User: The target is a LuxR family transcriptional regulatory protein from the Leptolyngbya group.

Target sequence: MIRVFIIAQSIVTQAGLTALLTPDLAIAGSAIRPASISSAIDASDATVILLEQDAMSDVSEVEIPIVLLLDDSSAIAEFLQAGIRSILPSDVSREQLTEAIKATSAGLSVLHPELIDSMFVPTVRSSEPMPLTPREVEVLTMLAEGLGNKAIAQHLNLSEHTVKFHISSIFSKLDVSSRTEAVILGAKQGWILL

Starting minibinder: NPYEEAFDSLQDAFDAFMEENGFDLDPDELKDLEEIIKWYDKVEKLLEKYDDSDDEDDDDKIFEKIPKAMAELGKFFIKFGKKFDKLQKQ

Folding the sequences together gives this model.
């Protein structure tokens, strides 16, 4: 039986999360901004934690799985390194949240698609730009032609996930944050023709 | 009825918040409060209709609507609580 412990940032958000999960998931308990998450869950029979980012404290001694509700995607790598394997945006639907909690309780990891791109961004490069790979040049060329990720995936015989990874790699190598910026800079640097 | 317990929890949290903070809401907070009240009324009406219905078919139709209304109310509570929490940290 899945039993959720809610670690909330306030009594209002705790009540809101409880309402969102009822009656599909049993609530084992809740705490608001506990000083120690491991201590807060000790007496509970919880099998999974639903954690708001602003209620975060040290989770190193927590041995049950955690679903994190996150508003700032820049921290995803740090949370993954800390052992949090399920991360969703705070505005996730009831259905997505419920299914993510079920999957996490079953030992799987769940990441919302919008967060996956942040996870695959390489470490920021120094002042010397790395060259684009031949595959990255192909992807950038298709971005410049106005193709969406699905169309690029079909043309290159790749999954959309792999295309998103290449786009993230291109953005990191060019130090840009949008498709438009990538295309403009790629043309300026001679990787592609407009 | 598990929805009644969740609804009571929302009422208690809302009442506690309004007792502590209801005087100093800015326009964005007031807009969010209006959405909470709107969905609050919808859930309350659905629960009343369910309790008053003698027709099993009507009971099934009303009961099917309650989860969606509760989820919307819950989402607005989460949104509202996050705004308030940021103000308290300042």
């Amino acid at each position: 039986m899945i039993r959720v412990f809610i670690i909330a940032q306030s009594i209002v958000t705790q009540a809101g999360l409880t309402a969102l999960l009822t009656p599909d998931l049993a609530i084992a308990g809740s705490a608001i901004r506990p000083a120690s998450i491991s201590s807060a869950i000790d007496a509970s029979d919880a099998t999974v934690i639903l954690l708001e980012q602003d209620a975060m404290s040290d989770v190193s001694e927590v041995e049950i799985p955690i679903v994190l509700l996150l508003d700032d995607s820049s921290a995803i790598a740090e949370f993954l390194q800390a052992g949090i394997r399920s991360i969703l945006p705070s505005d996730v639907s009831r259905e997505q949240l419920t299914e993510a909690i079920k999957a996490t309780s079953a030992g799987l990891s769940v990441l919302h698609p919008e967060l996956i791109d942040s996870m695959f961004v390489p470490t920021v490069r120094s002042s010397e730009p790395m060259p684009l790979t031949p595959r990255e040049v192909e992807v950038l060329t298709m971005l410049a032609e106005g193709l969406g990720n699905k169309a690029i995936a079909q043309h290159l015989n790749l999954s959309e996930h792999t295309v998103k990874f290449h786009i993230s790699s291109i953005f990191s190598k060019l130090d840009v944050s949008s498709r438009t910026e990538a295309v403009i800079l790629g043309a300026k640097q001679g990787w592609i023709l407009l | 009825n598990p929805y009644e317990e969740a609804f009571d929890s929302l009422q208690d949290a809302f009442d506690a918040f309004m007792e502590e903070n209801g005087f100093d809401l800015d326009p964005d907070e007031l807009k969010d409060l209006e959405e909470i009240i709107k969905w609050y009324d919808k859930v309350e009406k659905l629960l009343e209709k369910y309790d008053d219905s003698d027709d099993e078919d009507d009971d099934d139709k009303i009961f099917e609507k309650i989860p969606k209304a509760m989820a919307e109310l819950g989402k607005f509570f989460i949104k509202f609580g996050k705004k308030f929490d940021k103000l308290q940290k300042q």

Expert: All structures and effects discussed here are predicted, and none comes from a binding measurement.

User: What does A71H do to the binder?

Expert: It is predicted to be helpful. Ala71, on the binder's third helix, only rests against target Arg94. Histidine keeps that contact, reaches Leu20, and hydrogen-bonds to Arg94 and the Thr22 backbone, so the gain probably comes from a better fit with polar anchoring. This mutant becomes the reference.

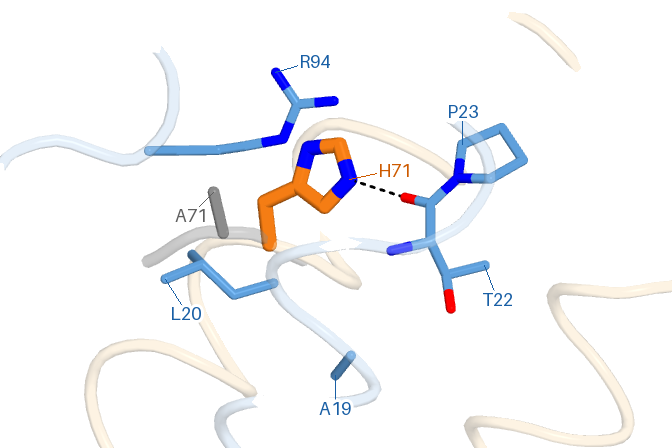
A71H beside target Leu20, Thr22 and Arg94, with the old side chain gray, the new one orange and the target blue. These views use one predicted model apiece and draw its polar contacts as dashes; the discussion ignores those that don't recur across predictions.

User: And H71F at the same position?

Expert: Predicted affinity falls sharply. Phenylalanine lies against target Leu20, Ser93 and Arg94, but its ring cannot make histidine's hydrogen bonds. Filling the space is apparently not enough, and His71 stays.

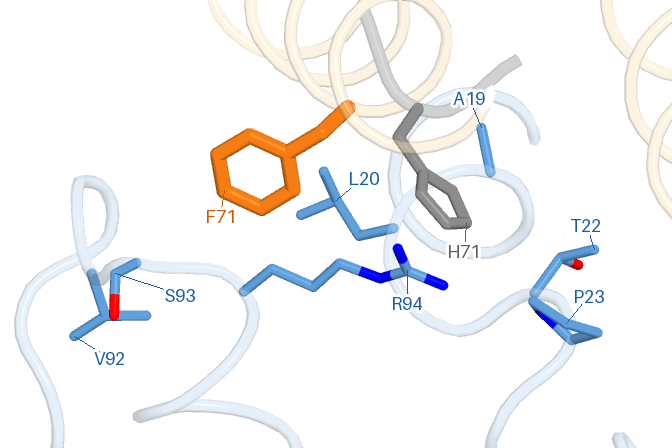
H71F with target Leu20, Thr22, Ser93 and Arg94.

User: How does F17P fare?

Expert: The modelled interface deteriorates. Both residues touch target Val12 from the binder's first helix, so the contacts alone do not explain it. Proline offers less hydrophobic surface and tends to disrupt helices, either of which could matter. Phe17 is kept.

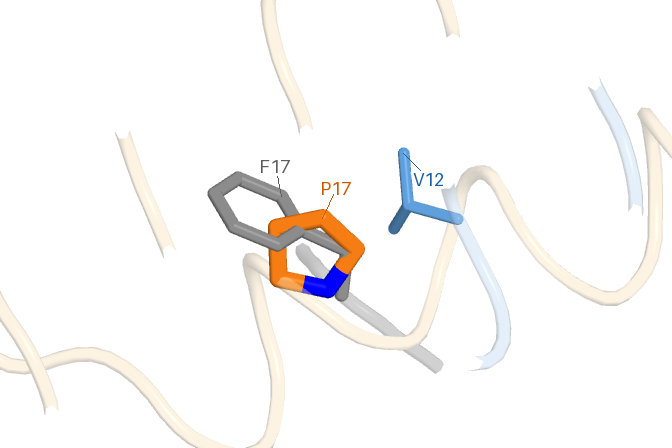
F17P next to target Val12.

User: What about H71M/K89R?

Expert: This mutant is expected to be a much weaker binder. Met71 touches only target Arg94, giving up the Leu20 contact and histidine's hydrogen bonds. Arg89, farther along the third helix, sits near the positive charge of target Arg33, as lysine does. Position 71 is the likelier culprit, though this pair cannot establish that. Neither mutation is kept.

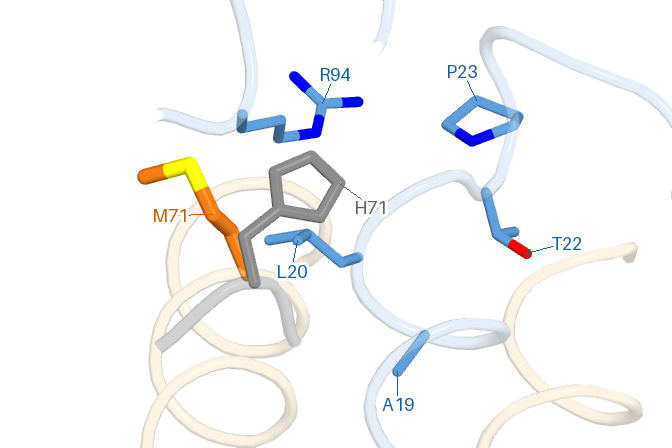
H71M with target Leu20, Thr22 and Arg94.

User: What happens with F77M?

Expert: It is predicted to destabilize the complex. Methionine still meets target Val12 from the third helix, but binder Asp85 loses its hydrogen bond to target Gln9. A flexible chain may seat the helix less securely than an aromatic ring does, so the reference keeps Phe77.

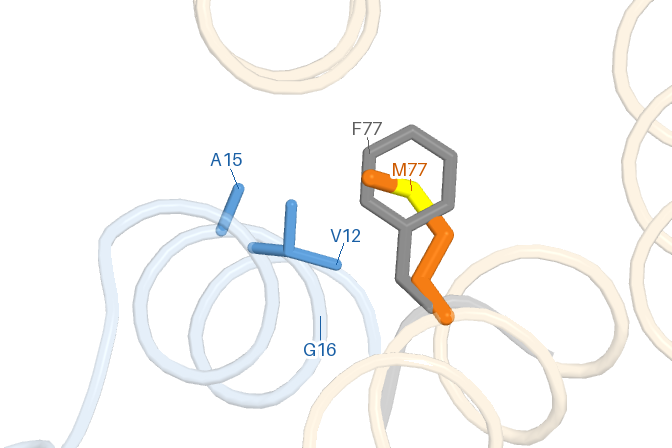
F77M near target Val12, Ala15 and Gly16.

User: And D28Q?

Expert: The mutation is predicted to be harmless, with no real benefit. Position 28 lies on the binder's second helix, where neither residue makes a lasting contact with the target. That probably explains why removing the charge matters so little. Asp28 remains.

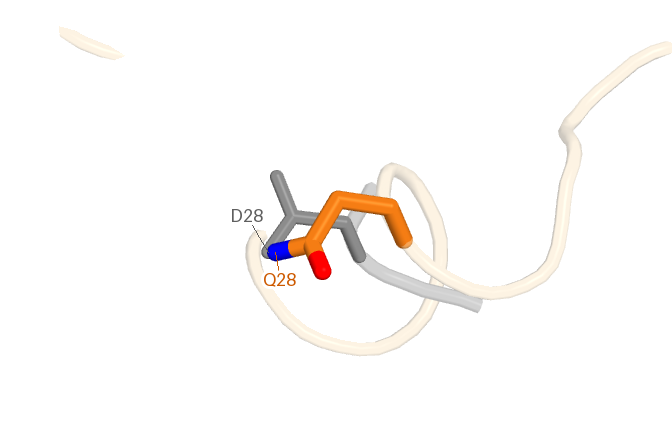
D28Q, with no target residue near enough to be drawn.

User: What is the effect of F77R?

Expert: It is predicted to be very harmful, and the mutant has no reliably placed complex from which to read contacts. Replacing the ring beside target Val12 with a charged group plausibly spoils a hydrophobic patch. The reference is unchanged.

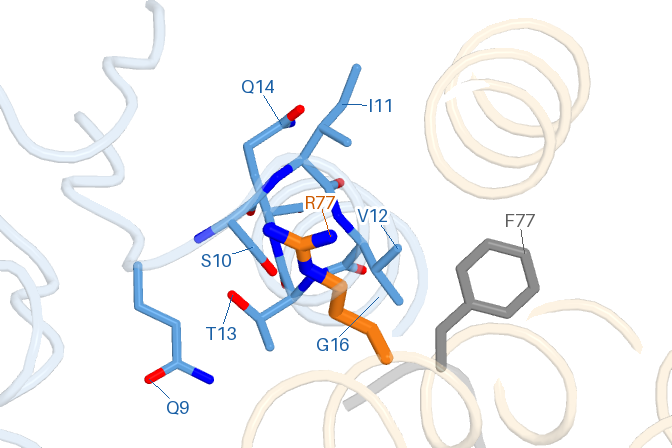
F77R laid onto the reference pose, around target Ile11, Val12, Thr13 and Gly16.

User: How about P2V?

Expert: Predicted affinity is about the same. Pro2, at the start of the first helix, touches target Pro23, and valine touches Thr22 as well. This edge of the interface seems to accept either small nonpolar residue. Pro2 stays.

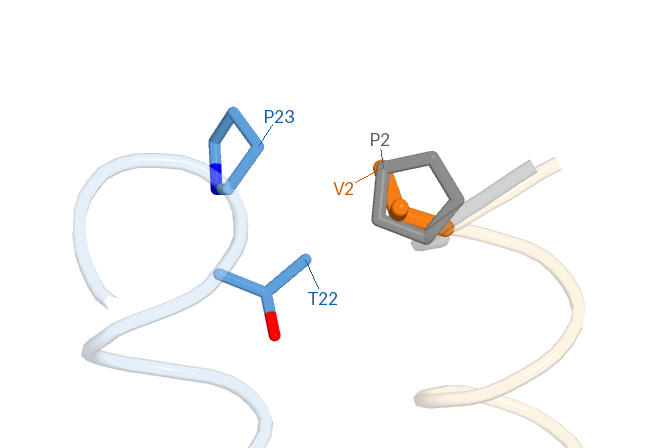
P2V beside target Thr22 and Pro23.

User: What does H71E do?

Expert: The modelled interface holds about level. Glutamate keeps the contacts with target Leu20 and Arg94 and hydrogen-bonds to the Arg94 backbone in place of histidine's bonds. Elsewhere, binder Tyr3 leaves target Thr22, and binder Lys82 loses its salt bridge to target Glu52.

Since glutamate is tolerated and phenylalanine is not, hydrogen bonding seems to matter more here than a ring. His71 remains in the reference.

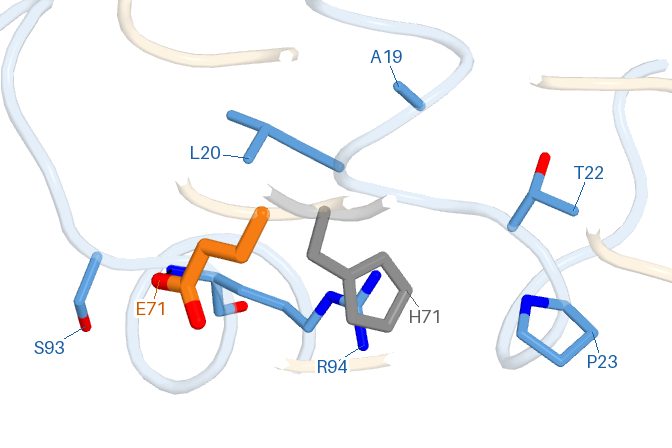
H71E with target Leu20, Thr22 and Arg94.

User: And K82R?

Expert: It is predicted to stabilize the complex. Lys82, on the third helix, forms salt bridges with target Glu52 and Asp71 and rests on Ser90. Arginine keeps the Glu52 bridge and the Ser90 contact but lacks the Asp71 bridge in this model, so the contacts do not account for the gain. Its broad guanidinium group may suit this acidic patch better. The reference now carries A71H/K82R.

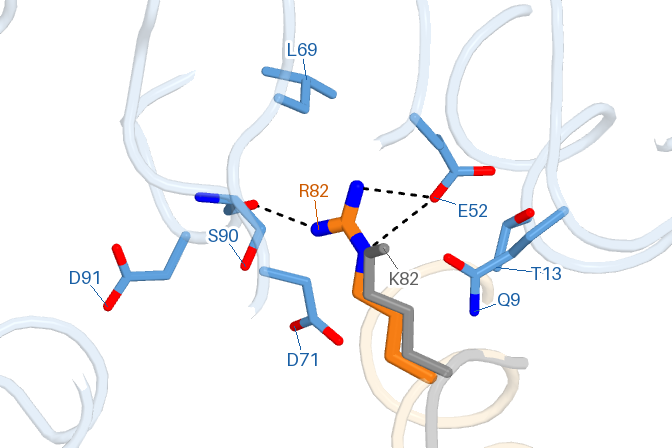
K82R among target Glu52, Asp71 and Ser90.

User: How does M70R compare with that reference?

Expert: Predicted affinity falls steeply. Met70, on the third helix, lies against target Ala19. Arginine keeps that contact and adds hydrogen bonds to the Ala19 backbone and to Thr22, both backbone and side chain. Binder Phe77, Arg82 and Asp85 also gain contacts.

However, binder Pro2 leaves target Pro23, while Tyr3 and Ala6 leave Thr22. Arginine may be displacing the start of the first helix, at a cost its new bonds cannot repay. Met70 is kept.

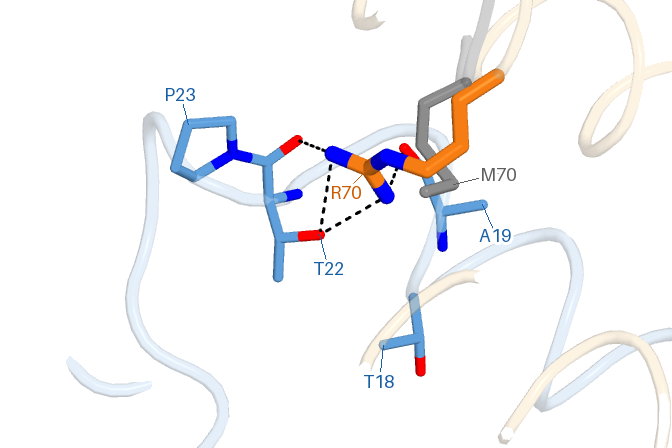
M70R with target Ala19, Thr22 and Pro23.

User: What about K89R alone?

Expert: It is predicted to be essentially neutral. In the present reference, Lys89 sits near target Arg33 and forms a salt bridge with Asp54. Arginine loses that bridge and stays close to the like charge. This points further to H71M as the problem in H71M/K89R, although the background now differs. Lys89 stays.

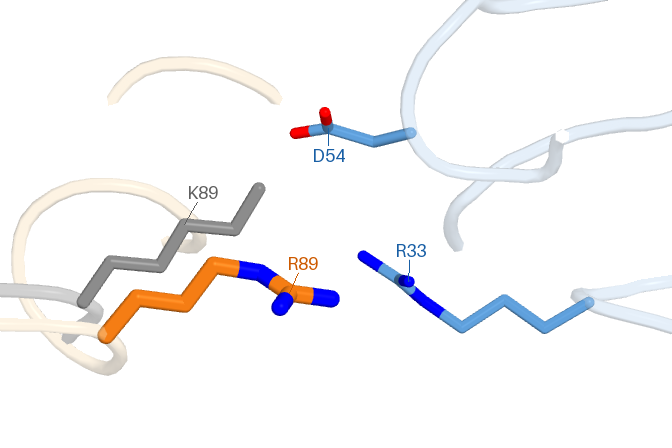
K89R near target Arg33 and Asp54.

User: What does L10N do?

Expert: The modelled interface deteriorates badly. Leu10, on the first helix, covers target Ala15 and Ala19, whereas asparagine reaches only Ala15. Binder Phe77 picks up contacts with target Ala15 and Gly16, but these do not compensate. A polar amide is probably a poor match for this nonpolar surface, and Leu10 is retained.

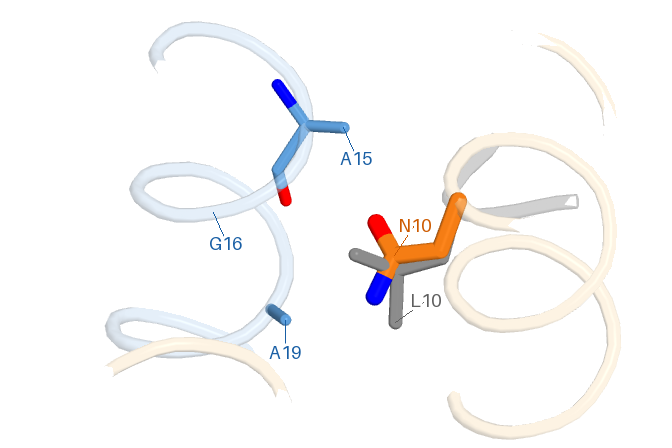
L10N facing target Ala15, Gly16 and Ala19.

User: How does H71F behave with Arg82 present?

Expert: The mutant is again expected to be a far weaker binder. Phenylalanine touches target Leu20, Ser93 and Arg94 without histidine's hydrogen bonds, and binder Lys75 loses contact with Leu20. Binder Arg82 trades packing for a hydrogen bond at target Ser90, and binder Asp85 gains a salt bridge to target Arg33, but neither rescues it. His71 stays.

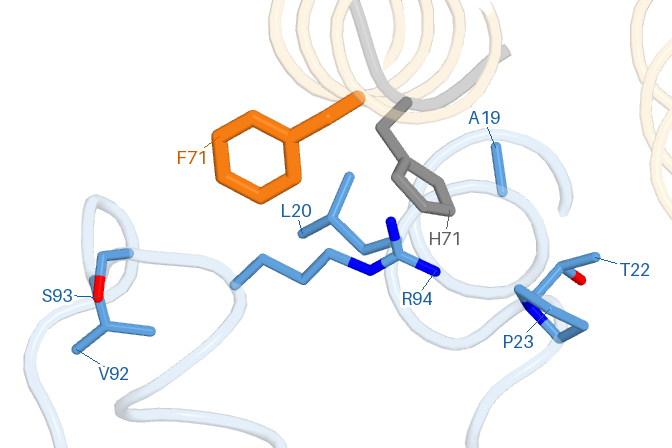
H71F in the Arg82 background, with target Leu20, Thr22, Ser93 and Arg94.

User: And I78V/D85Y?

Expert: Predicted affinity rises. Both positions are on the third helix. Ile78 touches target Gly16, Leu17 and Leu20; the shorter valine keeps Gly16 and Leu17 but lets go of Leu20, as does binder Lys75. Tyr85 exchanges aspartate's hydrogen bond to target Gln9 for packing against Ser10.

Valine might let the helix settle more comfortably, or tyrosine might usefully cover the target's loop, but neither mutation appears alone and the credit cannot be divided. Both enter the reference.

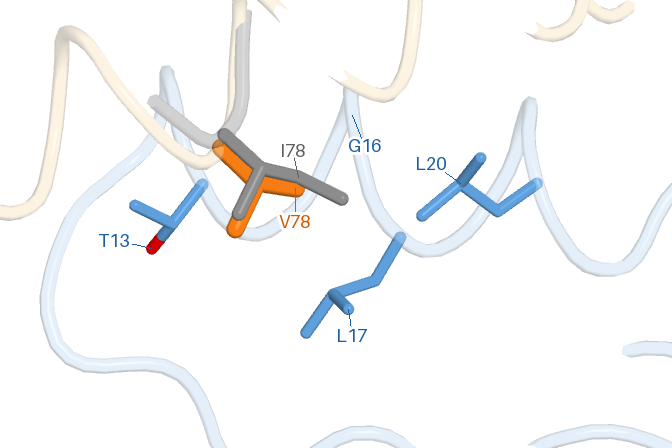
I78V with target Thr13, Gly16, Leu17 and Leu20.

User: What does M70R do in this background?

Expert: It is predicted to be strongly harmful here too. Arginine hydrogen-bonds to target Thr22 and the Ala19 backbone, but methionine's packing on Ala19 is gone. Binder Tyr85 gains contacts with target Gln9 and Asp54, while binder Pro2 and Tyr3 lose their hold on the Thr22 and Pro23 loop. The recurring loss supports the idea that arginine unseats the first helix. Met70 remains.

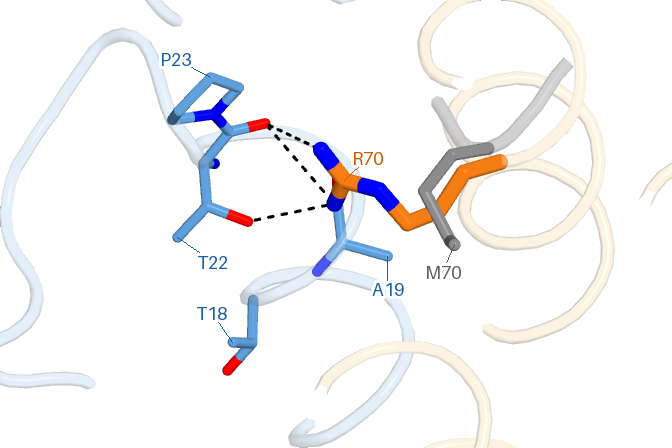
M70R with the reference binder laid onto the mutant's pose, near target Ala19, Thr22 and Pro23.

User: Which design is best overall?

Expert: The one carrying A71H/I78V/K82R/D85Y. It is expected to be a much stronger binder than the starting design, and its interface is predicted with confidence.

Final sequence: NPYEEAFDSLQDAFDAFMEENGFDLDPDELKDLEEIIKWYDKVEKLLEKYDDSDDEDDDDKIFEKIPKAMHELGKFFVKFGRKFYKLQKQ

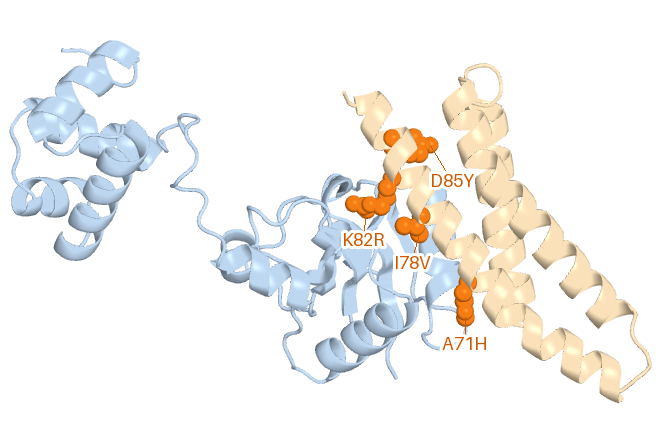
The final complex, with the target pale blue, the binder pale orange and the side chains that differ from the start as orange spheres.

User: What does this target want from a binder?

Expert: The predictions favor a hydrophobic center with polar anchors on either side, presented by the binder's first and third helices. Binder Leu10 and Met70 cover the target's Ala15 and Ala19 patch, and aromatic Phe17 and Phe77 meet target Val12. At the edge, binder Pro2, Tyr3 and Ala6 rest on the target's Thr22 and Pro23 loop.

Binder position 71 favors a side chain that can hydrogen-bond near target Arg94, either histidine or, about equally, glutamate. Position 82 favors arginine over lysine, facing target Glu52 and Asp71, both of which it bridges in the final model. Val78 over target Gly16 and Leu17 and Tyr85 against Ser10 are supported only as a pair. Binder positions 2, 28 and 89 tolerate the substitutions tried.

The predictions argue against asparagine at binder position 10, proline at 17, arginine at 70, methionine or arginine at 77, and phenylalanine or probably methionine at 71. Added hydrogen bonds appear to be a poor trade when they cost the first helix its packing.